Biochemist: How does a binder grip a surface where greasy side chains sit among acidic ones? It has to cover the first kind without stranding the second away from water. Our target is a YgiT-type zinc finger domain-containing protein from Paenibacillaceae.

The target sequence: MANKGGRPQSDNPRTFSLPEIRLTREEKRMIQMKAQLHNGGNVSAYIRDLAINDNRTPKPVETCSCGSESLHIVNEDQHLLLDVAGTDRSLTLKGVPRSQCKDCGQIMGDFLLDVQIESVIDEEMLWRLNHRQPIPDEMEFDELLSVTH

The starting minibinder, 93 residues long: SIHDYLVELKEIAEEFGEDLKEVAELLEQTIEAMDEGDVERTIEKLEQALAVVNEKIARLLANPNMTEYDAEMLEFLKYLKQFIRVLIFRLRQ

Folding the sequences together gives this model.
């Protein structure tokens, strides 16, 4: 890595970004004050820590396709077909939170969550393969939320 | 919506110019098939796009001297790969 002077580059550098978040004046002031109180004024770290450590229960979607607004979260197992180093492998991901309609019983999918799940699992399984770790047949969804490398 | 996400992914692929031109074209053809309600052609174009994406990922991973541009392209292609795989699975339901 090129040495640019000043702060040394960390072992896990932050090279990715999310879209700009627009704020009202009051929102900015309150966030800056809370970052001062909790993170020594480092607004970026404050926001990242809150988001990463968010333990709130998932919220169901507001409306079922049947028209009902009576929904809850259920934990469902999901069968995944992964591409690990060019070979298809099966993995069961246990306990994925999904919205279920209480009136018709439909369990609704979440397309973007599914894409994110497969992306994280693909990277984790490749890491395990490269570090001579076992590739499991089953994994808990909550394990994905805590995976770091 | 899935349609809007595909348009956005096509536009990102277009930002990589000639390197991902074939990917962008296949995504456009996918969007056209979806707009026409032609599920079989949608899957066909997605499978073609997936094959090209996998080939490009393999070539990038074989490059010991990746630039920052190459790393950005690889990250996008990895995301696109999973997006396409999930979409094909959903369409076959």
């Amino acid at each position: 890595m090129a040495n640019k002077g000043g702060r040394p580059q960390s072992d896990n550098p932050r090279t990715f970004s999310l879209p700009e978040i627009r704020l009202t004046r009051e929102e900015k002031r309150m966030i800056q004050m809370k970052a001062q109180l909790h993170n020594g004024g480092n607004v970026s770290a404050y926001i990242r820590d809150l988001a990463i450590n968010d333990n709130r229960t998932p919220k169901p979607v507001e409306t079922c396709s049947c028209g009902s607004e009576s929904l809850h979260i259920v934990n469902e197992d999901q069968h995944l077909l992964l591409d690990v180093a060019g070979t298809d492998r099966s993995l069961t991901l246990k306990g994925v939170p999904r919205s279920q309609c209480k009136d018709c019983g439909q369990i609704m999918g979440d397309f973007l969550l599914d894409v994110q799940i497969e992306s994280v699992i693909d990277e984790e399984m490749l890491w395990r393969l490269n570090h001579r770790q076992p590739i499991p047949d089953e994994m808990e969804f909550d394990e994905l939320l805590s995976v770091t490398h | 919506s899935i349609h809007d996400y595909l348009v956005e992914l096509k536009e990102i692929a277009e930002e990589f110019g000639e390197d991902l031109k074939e990917v962008a074209e296949l995504l456009e053809q996918t969007i056209e098939a979806m707009d026409e309600g032609d599920v079989e052609r949608t899957i066909e174009k997605l499978e073609q796009a997936l094959a090209v994406v996998n080939e490009k990922i393999a070539r990038l991973l074989a490059n010991p001297n990746m630039t920052e541009y190459d790393a950005e392209m690889l990250e996008f292609l990895k995301y696109l790969k999973q997006f396409i795989r999930v979409l094909i699975f959903r369409l076959r339901q």

Structural biologist: Every structure and outcome here is a computed prediction, not a measurement. Each variant is compared with the reference, the best design so far. Initially that is the starting design, which the model cannot place on the target with confidence.

Biochemist: Take the binder's Phe83, in its fourth helix, with no assignable contacts. How does Phe83Glu affect recognition?

Structural biologist: Predicted recognition suffers, and the placement stays uncertain. Trading an aromatic ring for a carboxylate may be a poor move near an acidic surface.

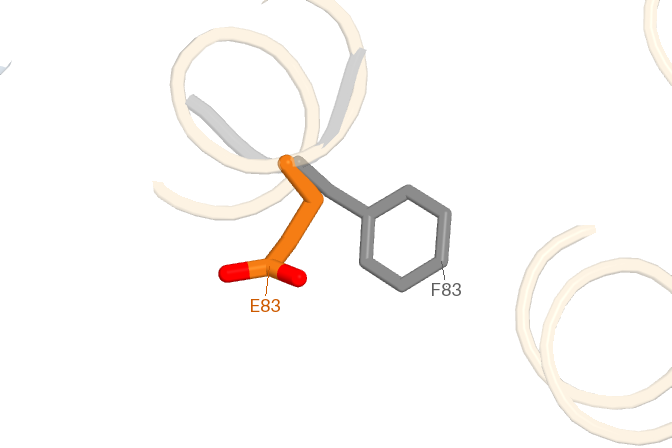
Phe83Glu, with the old binder overlaid on the new pose and no target residue near enough to draw; close-ups show the old side chain in gray, the new in orange and target residues in blue. Each close-up shows one of several predicted models, with close polar atoms joined by dashes; only those that persist from model to model count as bonds in the text.

Biochemist: Val86, on the same helix, also lacks known partners. Is the Val86Phe variant a stronger binder?

Structural biologist: No, it is predicted to be weaker. The ring might be too bulky, though there is no reliable complex to check that against.

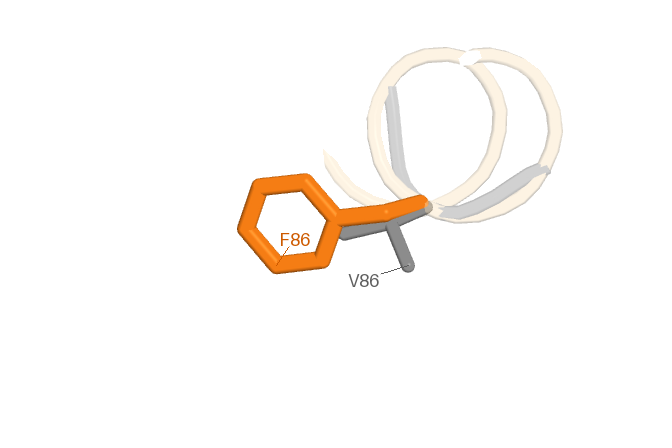
Val86Phe, with the old binder overlaid on the new pose and no target residue near enough to draw.

Biochemist: Next door is Arg85, its partners equally unknown. Is Arg85Gln tighter or looser than the reference?

Structural biologist: Looser, by prediction, and still not convincingly docked. Glutamine keeps hydrogen bonding but drops a positive charge that could suit the target's acids.

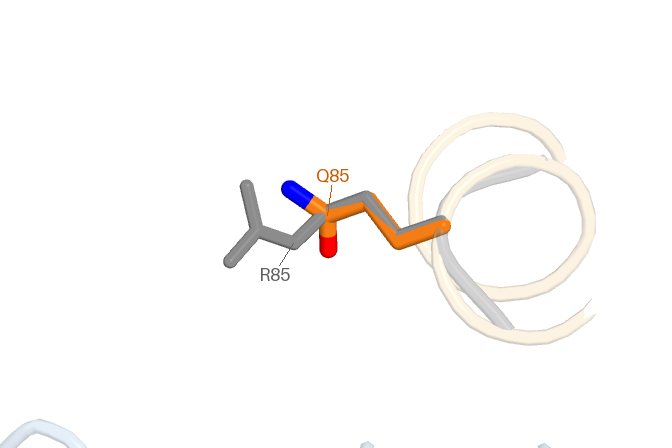
Arg85Gln, with the old binder overlaid on the new pose and no target residue in drawing range.

Biochemist: Glu75 lies earlier in that helix, with no established contact. Is Glu75Leu beneficial, detrimental or neutral?

Structural biologist: Detrimental, the model says. The binding arrangement remains unresolved, so contacts cannot explain it.

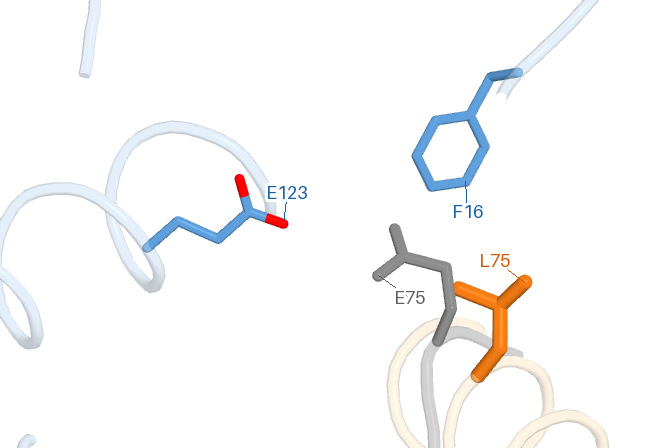
Glu75Leu, with the target's Phe16 and Glu123.

Biochemist: Suppose we reverse the charge of the still unplaced Arg85. Would Arg85Glu be an upgrade?

Structural biologist: No, a predicted downgrade, again without a dependable pose. Repulsion is conceivable, but neutral glutamine also loses, so the missing arginine may be reason enough.

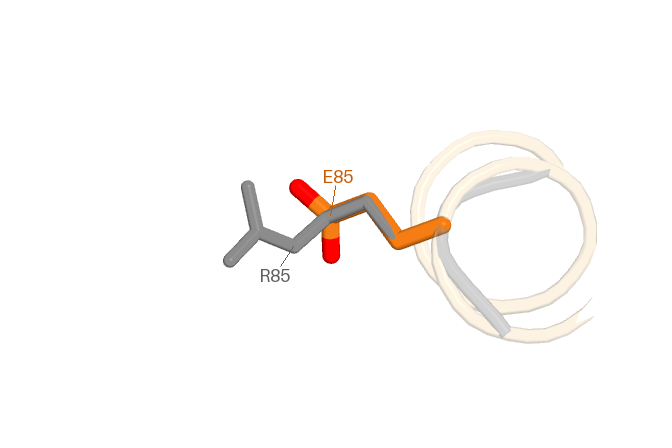
Arg85Glu, with the old binder overlaid on the new pose and no target residue close enough to show.

Biochemist: What does Arg85Asn, a short amide at that same position, do for recognition?

Structural biologist: Computed recognition worsens, and no trustworthy interface emerges. Asparagine has neither arginine's reach nor its charge, and either might matter.

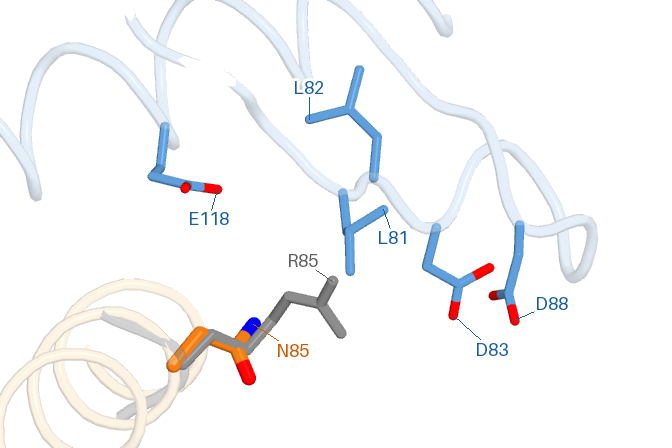
Arg85Asn, with the target's Leu81, Leu82, Asp83, Asp88 and Glu118.

Biochemist: And a nonpolar residue there? Does Arg85Val bind more strongly?

Structural biologist: No, weaker binding is expected, with docking still uncertain. Amides, an acid and a hydrophobe all fall short, which suggests a preference for a long, positive side chain.

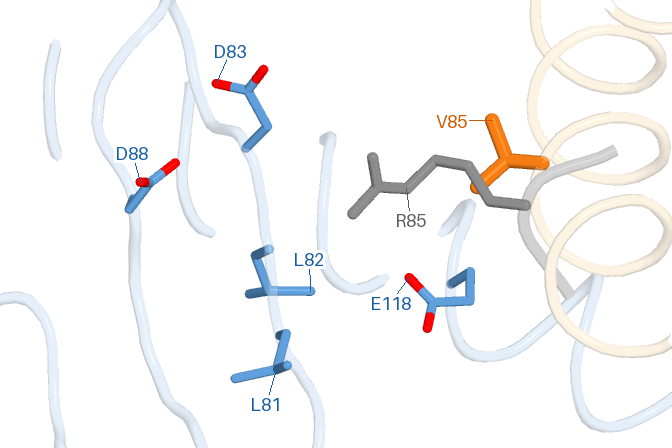
Arg85Val, with the target's Leu81, Leu82, Asp83, Asp88 and Glu118.

Biochemist: The binder's Leu87, also in the fourth helix, has no defined partner. Is Leu87Met tighter or looser?

Structural biologist: Neither; predicted affinity roughly matches the reference. Met87 does rest against the target's Phe111 in the model, but exchanging similar hydrophobes apparently adds little. Leucine stays.

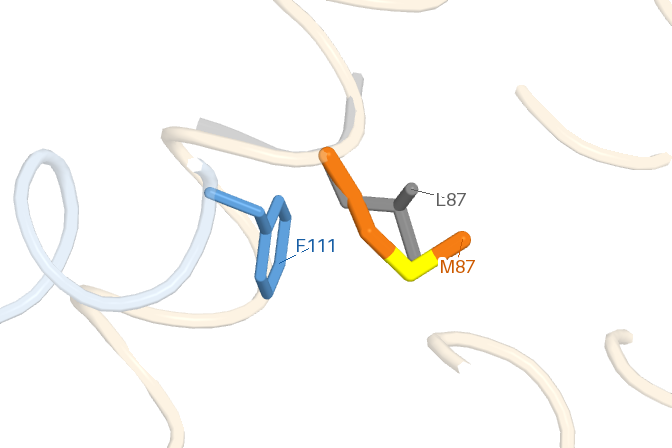
Leu87Met, with the target's Phe111.

Biochemist: Arg90, near that helix's end, has no assignable contacts either. How would you label Arg90Trp?

Structural biologist: Beneficial, by a large predicted margin. The binder now has a credible pose, with Trp90 lying against the target's loop residues Gly109 and Asp110 and against Phe111 in the adjoining helix. It also hydrogen-bonds to the target's Asp114. An indole offers a broad nonpolar face and an NH donor, which plausibly serves both chemistries of this site at once. This variant becomes the reference.

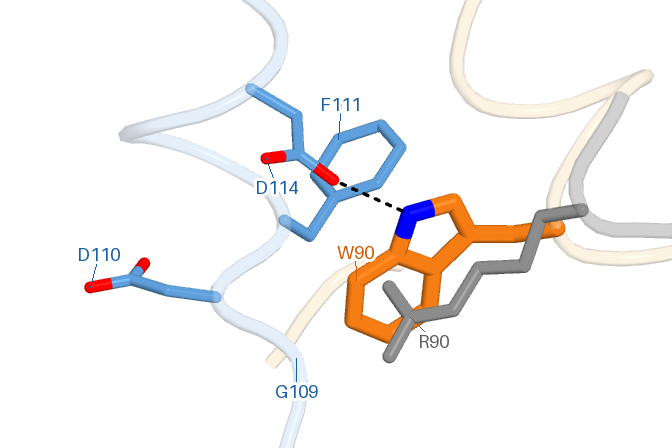
Arg90Trp, with the target's Gly109, Asp110, Phe111 and Asp114.

Biochemist: Thr42, in the binder's third helix, makes no lasting contact with the target. Would Thr42Ile be an upgrade?

Structural biologist: No, more of a wash in the prediction. Ile42 does not engage the target either, so the extra hydrophobicity presumably adds nothing to the interface. Threonine is kept.

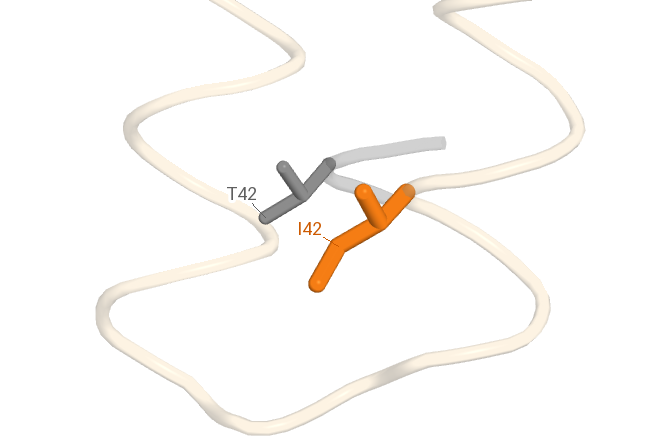
Thr42Ile, with no target residue near enough to draw.

Biochemist: In this reference, the binder's Val86 nestles against the target's Phe111, Asp114, Val115 and Glu118. How does Val86Lys affect recognition?

Structural biologist: Predicted recognition suffers badly, and the model loses its hold on the pose. The nearby acids make lysine look tempting, but valine sits in the middle of the interface. A long, charged chain probably cannot fit there or stay hydrated.

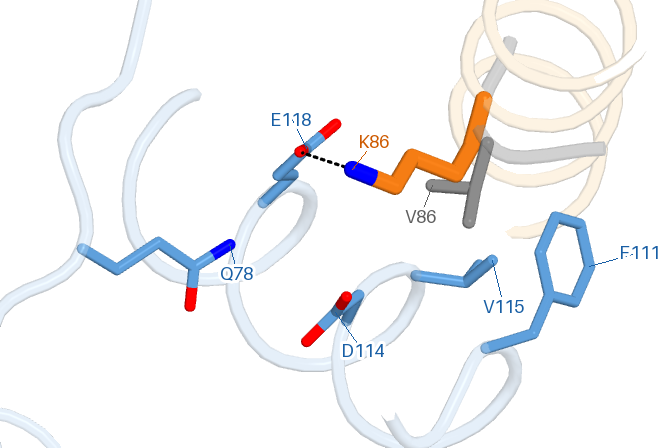
Val86Lys, with the target's Gln78, Phe111, Asp114, Val115 and Glu118.

Biochemist: A turn earlier, the binder's Gln82 touches the target's Glu118 and Ser119. Is Gln82His a stronger binder?

Structural biologist: Yes, it is predicted to be stronger. His82 keeps those contacts, hydrogen-bonds to Glu118 and reaches the target's Asp122. The binder's Arg85 also comes to lie against Glu118. The more rigid imidazole may hold a donor in place for the carboxylate and help organize its neighbors. The reference now carries both His82 and Trp90.

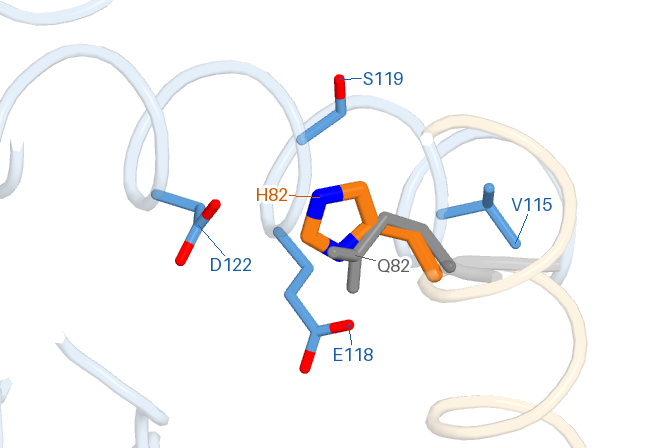
Gln82His, with the target's Val115, Glu118, Ser119 and Asp122.

Biochemist: Return to Val86, still against the target's Phe111, Asp114, Val115 and Glu118. Is Val86Tyr tighter or looser?

Structural biologist: Far looser in the prediction, with no reliable placement left. A hydroxyl could in principle pair with an acid, but the ring likely pushes the helices apart.

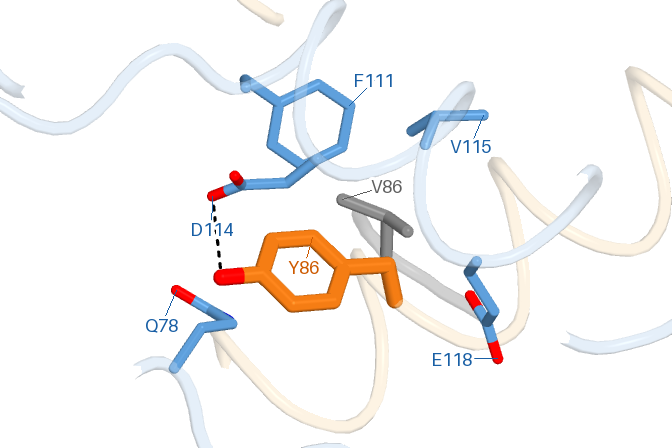
Val86Tyr, with the target's Gln78, Phe111, Asp114, Val115 and Glu118.

Biochemist: Put an indole in the spot that valine fills. Is Val86Trp beneficial, detrimental or neutral?

Structural biologist: Strongly detrimental, as computed, and the docking again becomes uncertain. Phenylalanine, lysine, tyrosine and tryptophan differ in chemistry, but all are larger than valine. Lack of room is the simplest inference.

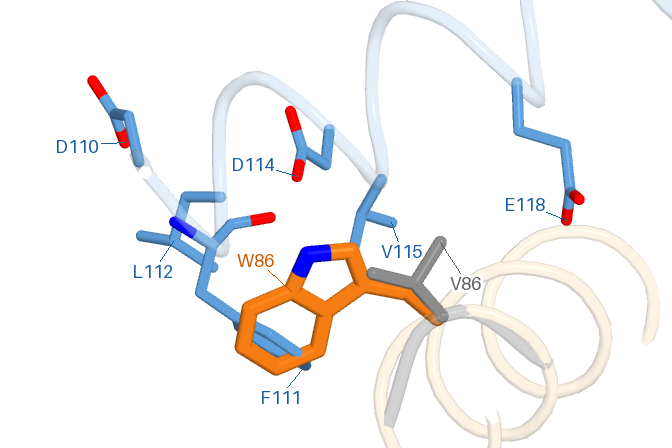
Val86Trp, overlaid on the earlier design's pose, with the target's Asp110, Phe111, Leu112, Asp114, Val115 and Glu118.

Biochemist: The binder's Trp90 covers the target's Gly109, Asp110 and Phe111 and hydrogen-bonds to Asp114. Would Trp90Tyr be an upgrade?

Structural biologist: No, predicted binding is about level. Tyr90 gives up the loop contacts, but lies against Phe111 and Asp114 and still hydrogen-bonds to the latter. That suggests an aromatic ring bearing a donor matters more than covering the loop. Tryptophan remains.

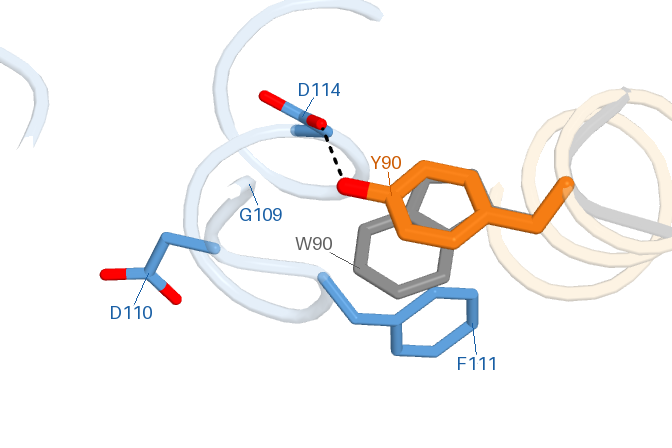
Trp90Tyr, with the target's Gly109, Asp110, Phe111 and Asp114.

Biochemist: Which design comes out best overall?

Structural biologist: The one with Gln82His and Arg90Trp. It has a confidently modelled interface and is predicted to bind far better than the start.

Its sequence: SIHDYLVELKEIAEEFGEDLKEVAELLEQTIEAMDEGDVERTIEKLEQALAVVNEKIARLLANPNMTEYDAEMLEFLKYLKHFIRVLIFWLRQ

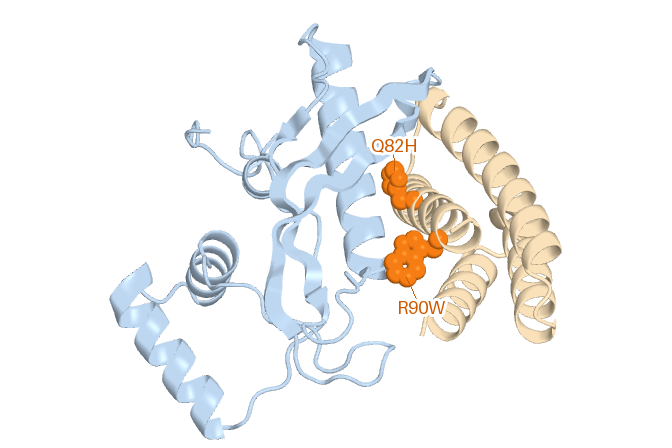
The final complex, with the target in pale blue, the binder in pale orange and the side chains that differ from the start as orange spheres.

Biochemist: So what does this target want from a binder?

Structural biologist: The predictions favor a helix laid along the target's own, with a nonpolar center and polar partners for the surrounding acids. The binder's Tyr79, Phe83, Val86 and Leu87 together cover the target's Phe111 and Val115. From the first helix, Ile2 meets Phe111 and Tyr5 meets Leu112, though neither is varied here.

Position 90 favors an aromatic hydrogen-bond donor, tryptophan or tyrosine, for the target's Phe111 and Asp114. Position 82 favors histidine over glutamine beside Glu118. Position 86 appears to need a compact hydrophobe, while 87 seems to accept leucine or methionine.

At the edges, the binder's Arg85 forms a salt bridge with the target's Glu118 and a hydrogen bond to the backbone of Leu81. The binder's Lys78 pairs with Glu123, and its Glu75 touches Phe16.

Above all, the predictions argue against a larger residue at 86. They also disfavor replacing Arg85, an acid at 83 and leucine at 75, although those comparisons come from designs whose placement is uncertain.